# Side-chain substitutions in an antibody Fv against a Pyrenophora DUF3253 protein

The site on this DUF3253 domain-containing protein from Pyrenophora posed a mixed chemical problem: an antibody had to cover exposed hydrophobic side chains while accommodating nearby carboxylates, which are costly to bury without polar partners. All structures and binding effects described here were computed, and none was measured.

Target sequence: MFLSNYFALPRRLGALASGDWLYAMALDDAQREVILRHADRLLSTRAWPKTICPSEIARALSRQELETLDASEWRDTMDAIRELVWEKRAAGEVEVMQKGQLVEAESLEHVRGPIRVRNIKK

Starting Fv: VH: EVQLVESGGGLVQPGGSLRLSCAASGFTLSRGPIHWVRQAPGKGLEWVASIFPRVGSTYYADSVKGRFTISADTSKNTAYLQMNSLRAEDTAVYYCARVRLVIVYGVYFAYWGQGTLVTVSS VL: DIQMTQSPSSLSASVGDRVTITCRASQSISSYLAWYQQKPGKAPKLLIYSASRLLSGVPSRFSGSRSGTDFTLTISSLQPEDFATYYCQQGYSPPFTFGQGTKVEIK

A model of the two together, with the target as the first chain:
Amino acid sequence: MFLSNYFALPRRLGALASGDWLYAMALDDAQREVILRHADRLLSTRAWPKTICPSEIARALSRQELETLDASEWRDTMDAIRELVWEKRAAGEVEVMQKGQLVEAESLEHVRGPIRVRNIKK
Amino acid sequence: EVQLVESGGGLVQPGGSLRLSCAASGFTLSRGPIHWVRQAPGKGLEWVASIFPRVGSTYYADSVKGRFTISADTSKNTAYLQMNSLRAEDTAVYYCARVRLVIVYGVYFAYWGQGTLVTVSS
Amino acid sequence: DIQMTQSPSSLSASVGDRVTITCRASQSISSYLAWYQQKPGKAPKLLIYSASRLLSGVPSRFSGSRSGTDFTLTISSLQPEDFATYYCQQGYSPPFTFGQGTKVEIK
Repeated sequence: MFLSNYFALPRRLGALASGDWLYAMALDDAQREVILRHADRLLSTRAWPKTICPSEIARALSRQELETLDASEWRDTMDAIRELVWEKRAAGEVEVMQKGQLVEAESLEHVRGPIRVRNIKK
Repeated sequence: EVQLVESGGGLVQPGGSLRLSCAASGFTLSRGPIHWVRQAPGKGLEWVASIFPRVGSTYYADSVKGRFTISADTSKNTAYLQMNSLRAEDTAVYYCARVRLVIVYGVYFAYWGQGTLVTVSS
Repeated sequence: DIQMTQSPSSLSASVGDRVTITCRASQSISSYLAWYQQKPGKAPKLLIYSASRLLSGVPSRFSGSRSGTDFTLTISSLQPEDFATYYCQQGYSPPFTFGQGTKVEIK
């Protein structure tokens, strides 16, 4: 078994917890690609300064893609999608917003309510 | 459409052995961990063992360590619990259980089989 | 090992009552706490994960909260189908331990 080049951060499996089992709970490359493909498409086609909702990514998933994600329906994927969006924010690729303002929190755990996402404009 | 079906339970004498099976359908076993949880008659739930197929890690409750072996055959989409040196206190309904990988905050058993009864009677 | 101490062990309540069940972890588990409902002869059913997040399809009368290592399951208005045994479980690290359970009975 080969490890993913996009190793899941500890926060996705319970930050500060330790042990090799945390690594085994991470989404694999195929699962990440399923989500990121839709995220990148939606983000790149949404005209600046408009945003997308993470639920737009979830609702774009096909039945086969949901099976790859071990999800019964699109709502089951929302936590994983929010985490991947947060990873993109931490990498400086996107902005995360609420009520028209940038989210200042250091941890997604402390973010309450719906978020909006857009690509960084240069 | 996700299903877990346990089999292999029955009556066995102390010191005996049984092999439980957990057949999965509606998802791919190799993507994430499988767990065994047991419940003695009239008692609470006790986690027994976990296997994390992507990394090959296994974990056991102290009460079964050295006597029970969890394994998975991904080609058959089936997990197993080999139970040796059985004792009266191992009498329980044995459930296989699974997390939903897209829930990235800890280990929670979102899917359960209906259980198989193991009775160890001296 | 992380011990989960659940209270009360049983309670009697009427339809419409507000029910509160508590669970205490013997050490920090962050918010990695689940609540399960189990009816006689059936497998447990996951209701709440990450201390306060309802699983899809679970009625909104169920809620969870955390204060340090103390966790609470609340049923705001008990319904006939809610008479069951409830378990907490820490999902932080193996061994993934359960509370001893709380039986909610009809008064």

Heavy- and light-chain residues carry the prefixes H: and L:, target residues have none, and numbering is sequential along each chain. Each variant was made from the best design so far, called the parent.

## 1. H:G106→I/L:S31→D

H:G106 in CDR-H3 grazed L13 and M25, while L:S31 in CDR-L1 had no steady contact. In this variant, the predicted interaction was weakened. No reliable pose emerged, so crowding by isoleucine remained only a possibility, inseparable from the added charge. The starting design was kept.

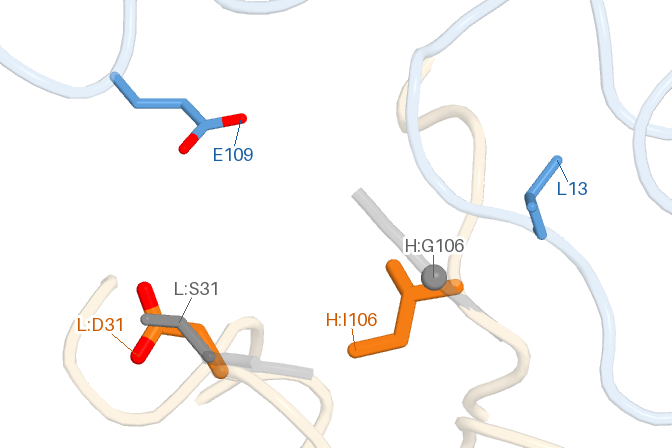
H:G106→I/L:S31→D near L13 and E109, with old side chains gray, new ones orange and target residues blue. Dashes in these pictures mark polar contacts in a single prediction; the text follows the consensus of the predictions, so the two can differ.

## 2. H:R54→I

H:R54 in CDR-H2 hydrogen-bonded to the A26 backbone and lay against D28. The predicted change in binding was a decrease, and arginine was retained. The variant could not be placed confidently, but isoleucine's side chain offers neither a hydrogen-bond donor nor a charge complementary to D28, which plausibly explained the loss.

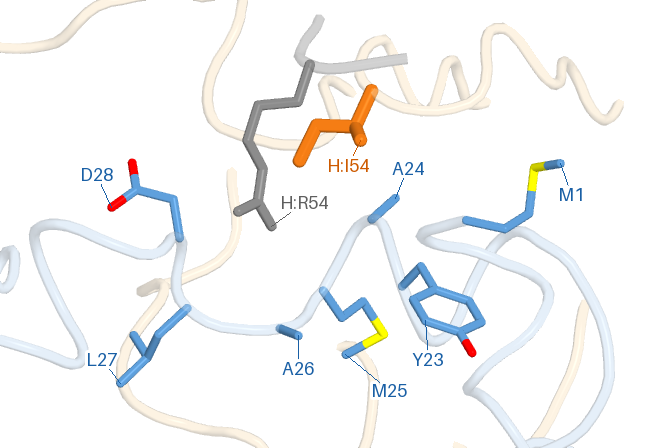
H:R54→I with Y23, A24, A26 and D28.

## 3. H:Y105→D

H:Y105 in CDR-H3 rested against D79 and E83, hydrogen-bonding to the latter. Carrying aspartate, the binder was predicted to bind worse than the parent, which was kept. The pose was uncertain; the substitution probably sacrificed ring packing while bringing negative charge toward two carboxylates.

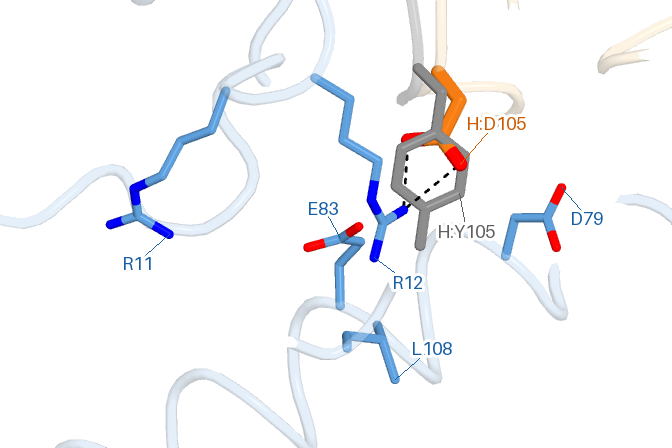
H:Y105→D with R12, D79 and E83.

## 4. H:R98→Y/H:Y105→M

In CDR-H3, H:R98 formed a salt bridge with D70, and H:Y105 engaged D79 and E83. The modelled interaction was greatly weakened, and the pair was discarded. No dependable pose was found. Losing polar partners for both D70 and E83 was a likely cause, although neither substitution was isolated.

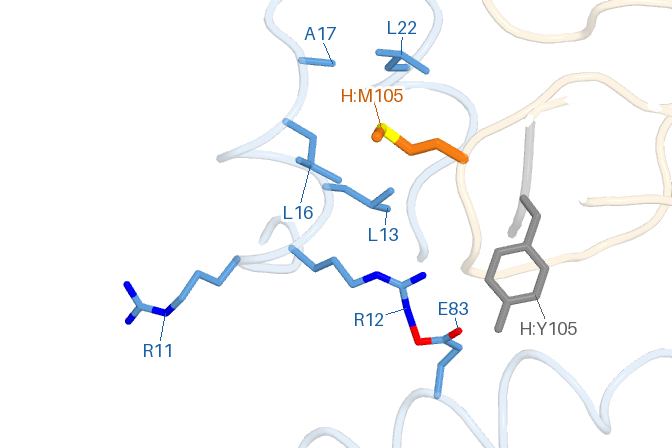
H:Y105→M with R12, L13, L22 and E83.

## 5. H:F52→L

H:F52 in CDR-H2 packed against W21 and A24. The computed change in binding was a large increase, and this variant became the parent.

Leucine kept both contacts and also reached D20. The pose shifted, bringing H:V2 to A71 and S72 and H:F27 to D70, while H:V102 left D76 and T77 and H:Y105 lost its hydrogen bond to E83. A smaller, still hydrophobic side chain may have let the Fv settle more favorably around W21.

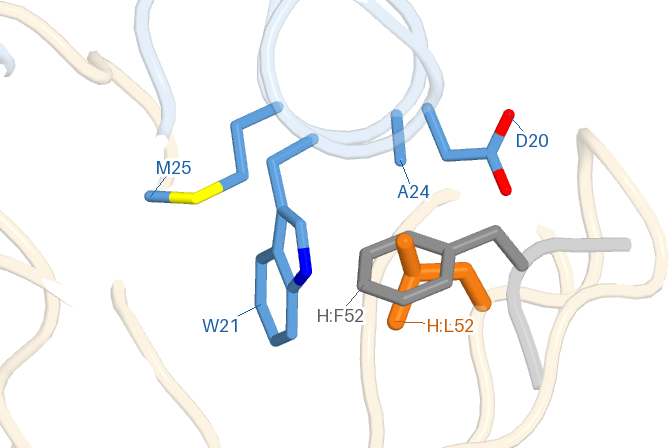
H:F52→L with D20, W21, A24 and M25.

## 6. H:Y59→I

H:Y59 in CDR-H2 now lay against W21 and hydrogen-bonded to it. With isoleucine, the binder was expected to bind worse than the parent, so tyrosine stayed. Packing on W21 persisted without the hydrogen bond, suggesting that aliphatic contact did not fully replace the phenolic ring.

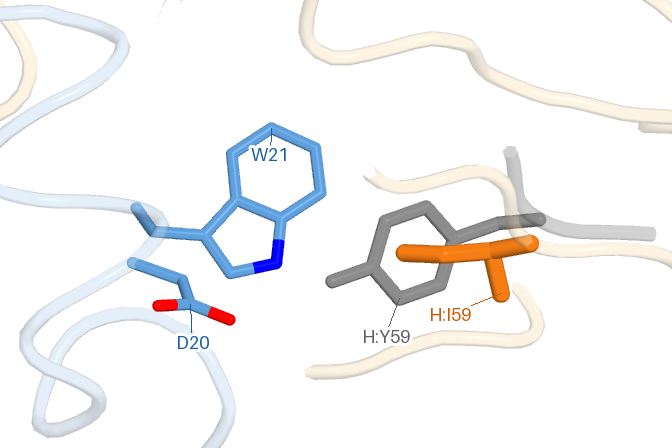
H:Y59→I with D20 and W21.

## 7. L:S52→N

L:S52 in CDR-L2 hydrogen-bonded to R112. The predicted interaction was essentially preserved, and the parent was unchanged. Asparagine found no lasting partner. In a shifted pose, CDR-H3 gained contacts with S72, M25 and L69, while H:V2 and H:F27 lost theirs with A71, S72 and D70. These changes may have roughly cancelled.

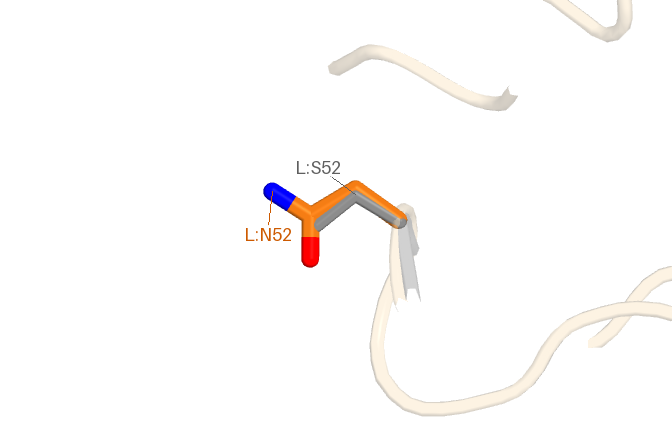
L:S52→N, with the parent overlaid on the variant's pose and no target residue close enough to draw.

## 8. H:L101→A/H:V104→D

In CDR-H3, H:L101 packed against L27 and D70, while H:V104 brushed R12, E83 and E109. Predicted binding decreased, and neither substitution was kept. Alanine only grazed L27 and A80, aspartate only grazed L13, and the intervening H:I103 lost its packing on L22 and M25. Reduced hydrophobic bulk, repulsion from the glutamates, or both could have been responsible.

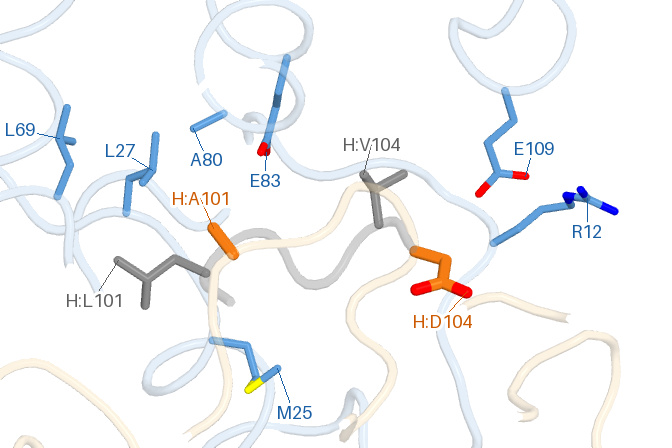
H:L101→A/H:V104→D with L27, A80, E83 and E109.

## 9. L:S30→F/L:R53→F

L:S30 in CDR-L1 lightly touched R12. L:R53 in CDR-L2 hydrogen-bonded to the backbone of L108 and E109, close to the like-charged R82 and R112. Carrying both phenylalanines, the binder was predicted to bind worse than the parent, which was retained. L:F30 packed against L13, but L:F53 made no steady contact. The lost backbone bonds may have outweighed the new packing and any relief of repulsion.

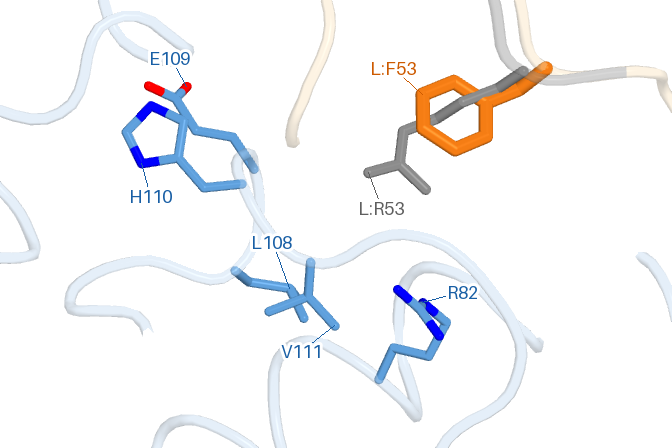
L:R53→F with R82, L108, E109 and V111.

## 10. H:V102→T/L:Y92→R

H:V102 in CDR-H3 contacted D79 and A80, and L:Y92 in CDR-L3 lay against L13 and G14. The predicted interaction was strengthened, and both substitutions were carried forward.

Threonine hydrogen-bonded to E83, and its backbone paired with that of M25. Arginine kept the L13 and G14 packing and added a backbone-to-backbone bond with A15. H:L101 and H:I103 also gained contacts. Better hydrogen bonding by the two loops probably helped, but neither substitution could be credited alone.

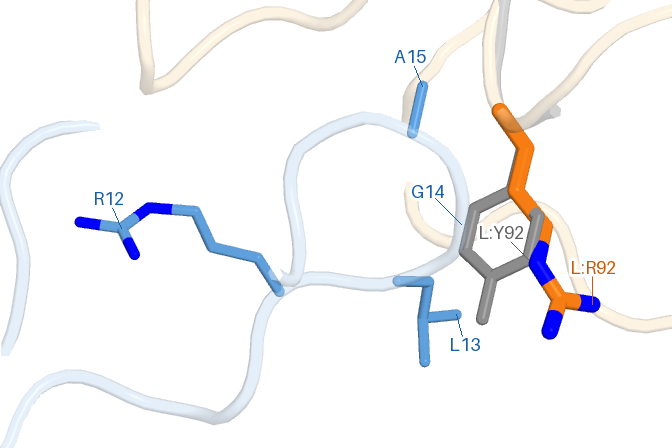
L:Y92→R with R12, L13, G14 and A15.

## 11. H:R31→L/L:S93→R

H:R31 in CDR-H1 formed a salt bridge with D28 and touched Q31, while L:S93 in CDR-L3 skimmed G14 and A15. The computed change in binding was a large decrease, and the parent stood. No trustworthy pose resulted. Leucine could not maintain the salt bridge, and the new arginine may have crowded the target loop.

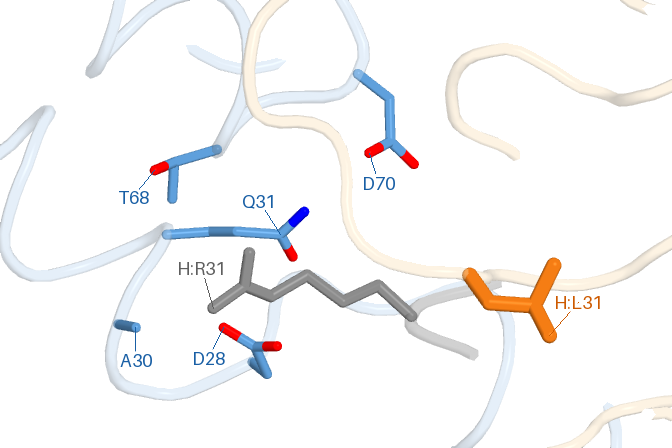
H:R31→L overlaid on the parent's pose, with D28, A30 and Q31.

## 12. H:V104→R/L:Y32→V

H:V104 now packed against E83, L108 and E109, and L:Y32 in CDR-L1 against L13. With this pair, the binder was predicted to bind far worse than the parent, and both were dropped.

Arginine formed a salt bridge with E83 and bonded to the M25 backbone, while L:V32 touched R12. However, the pose shifted and H:T102 lost its backbone pairing with M25. The new salt bridge apparently could not offset the rearrangement or the loss of the tyrosine ring.

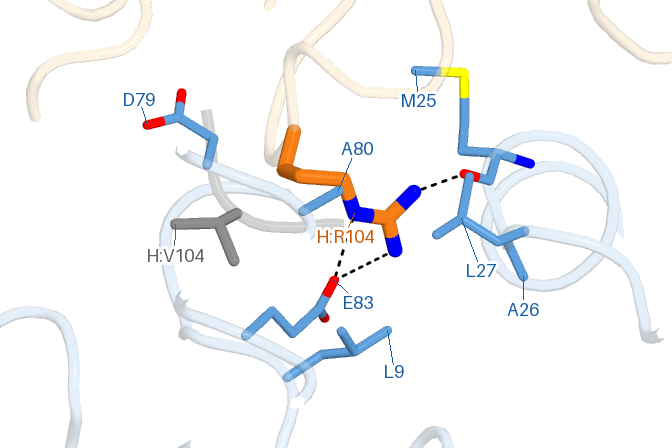
H:V104→R with M25, D79, A80 and E83, the parent overlaid on the variant's pose.

## 13. H:G106→L

H:G106 made only glancing contact with L16 and M25. In the leucine variant, the modelled interaction was greatly weakened, so glycine stayed. Leucine scarcely reached M25, the pose moved, and H:T102 lost its bonds to M25 and E83. Together with variant 1, this suggested that the loop needed glycine's small size or backbone freedom.

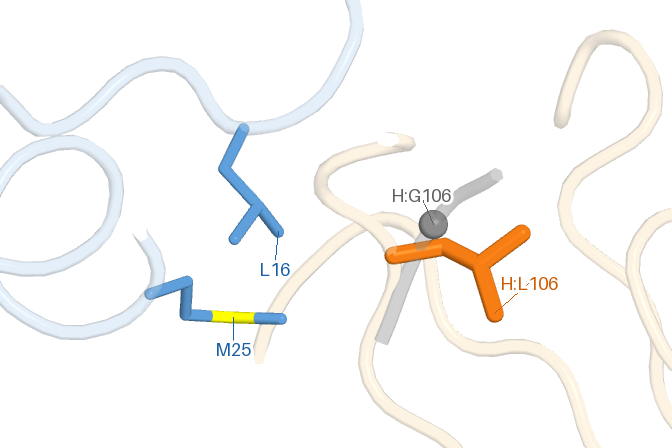
H:G106→L with L16 and M25.

## 14. H:P33→M/L:Y49→H

H:P33 in CDR-H1 nestled against W21, A24 and M25, while the framework residue L:Y49 touched and hydrogen-bonded to D79. Predicted binding fell sharply, and the parent was kept. Without a reliable pose the cause was unresolved: methionine may have fitted poorly in proline's compact space, or the shorter histidine may have missed D79.

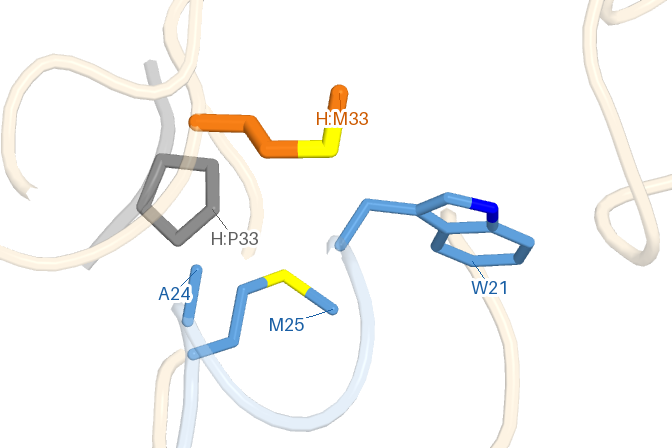
H:P33→M with W21, A24 and M25.

## The final design and the target's preferences

The best design was variant 10, carrying H:F52→L/H:V102→T/L:Y92→R. It was predicted to bind far better than the starting Fv, with a confidently modelled interface.

Final Fv: VH: EVQLVESGGGLVQPGGSLRLSCAASGFTLSRGPIHWVRQAPGKGLEWVASILPRVGSTYYADSVKGRFTISADTSKNTAYLQMNSLRAEDTAVYYCARVRLTIVYGVYFAYWGQGTLVTVSS VL: DIQMTQSPSSLSASVGDRVTITCRASQSISSYLAWYQQKPGKAPKLLIYSASRLLSGVPSRFSGSRSGTDFTLTISSLQPEDFATYYCQQGRSPPFTFGQGTKVEIK

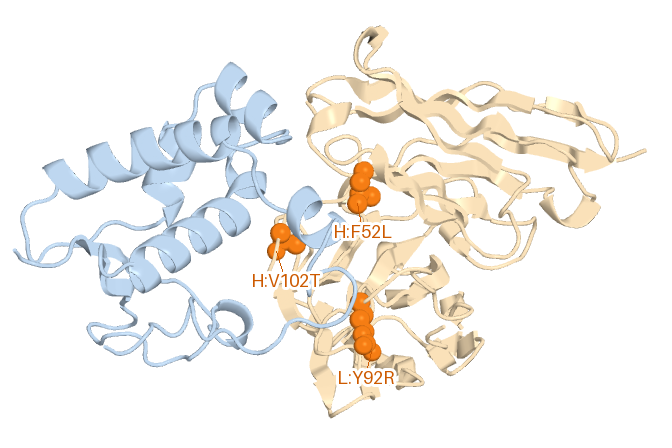
The final complex, with the target pale blue, the binder pale orange and side chains that differ from the start shown as orange spheres.

The predictions favored compact hydrophobic cover for W21, A24 and M25, most clearly leucine over phenylalanine at H:52, alongside H:P33 and the aromatic H:Y59. Around this patch they favored polar partners for the acids: H:R31 for D28, H:R98 for D70 and L:Y49 for D79, although each was changed only within a pair. Hydrogen bonds to the target backbone also appeared valuable, from the side chains of H:R54 and L:R53 and from the main chain of the jointly introduced H:T102 and L:R92.

In CDR-H3, the favored pattern was hydrophobic residues at H:101 and H:104, threonine at H:102, tyrosine at H:105 and glycine at H:106. The predictions disfavored variants that placed aspartate near E83, replaced contacting arginines with uncharged side chains, or added bulk at H:104 or H:106, even when a new salt bridge formed.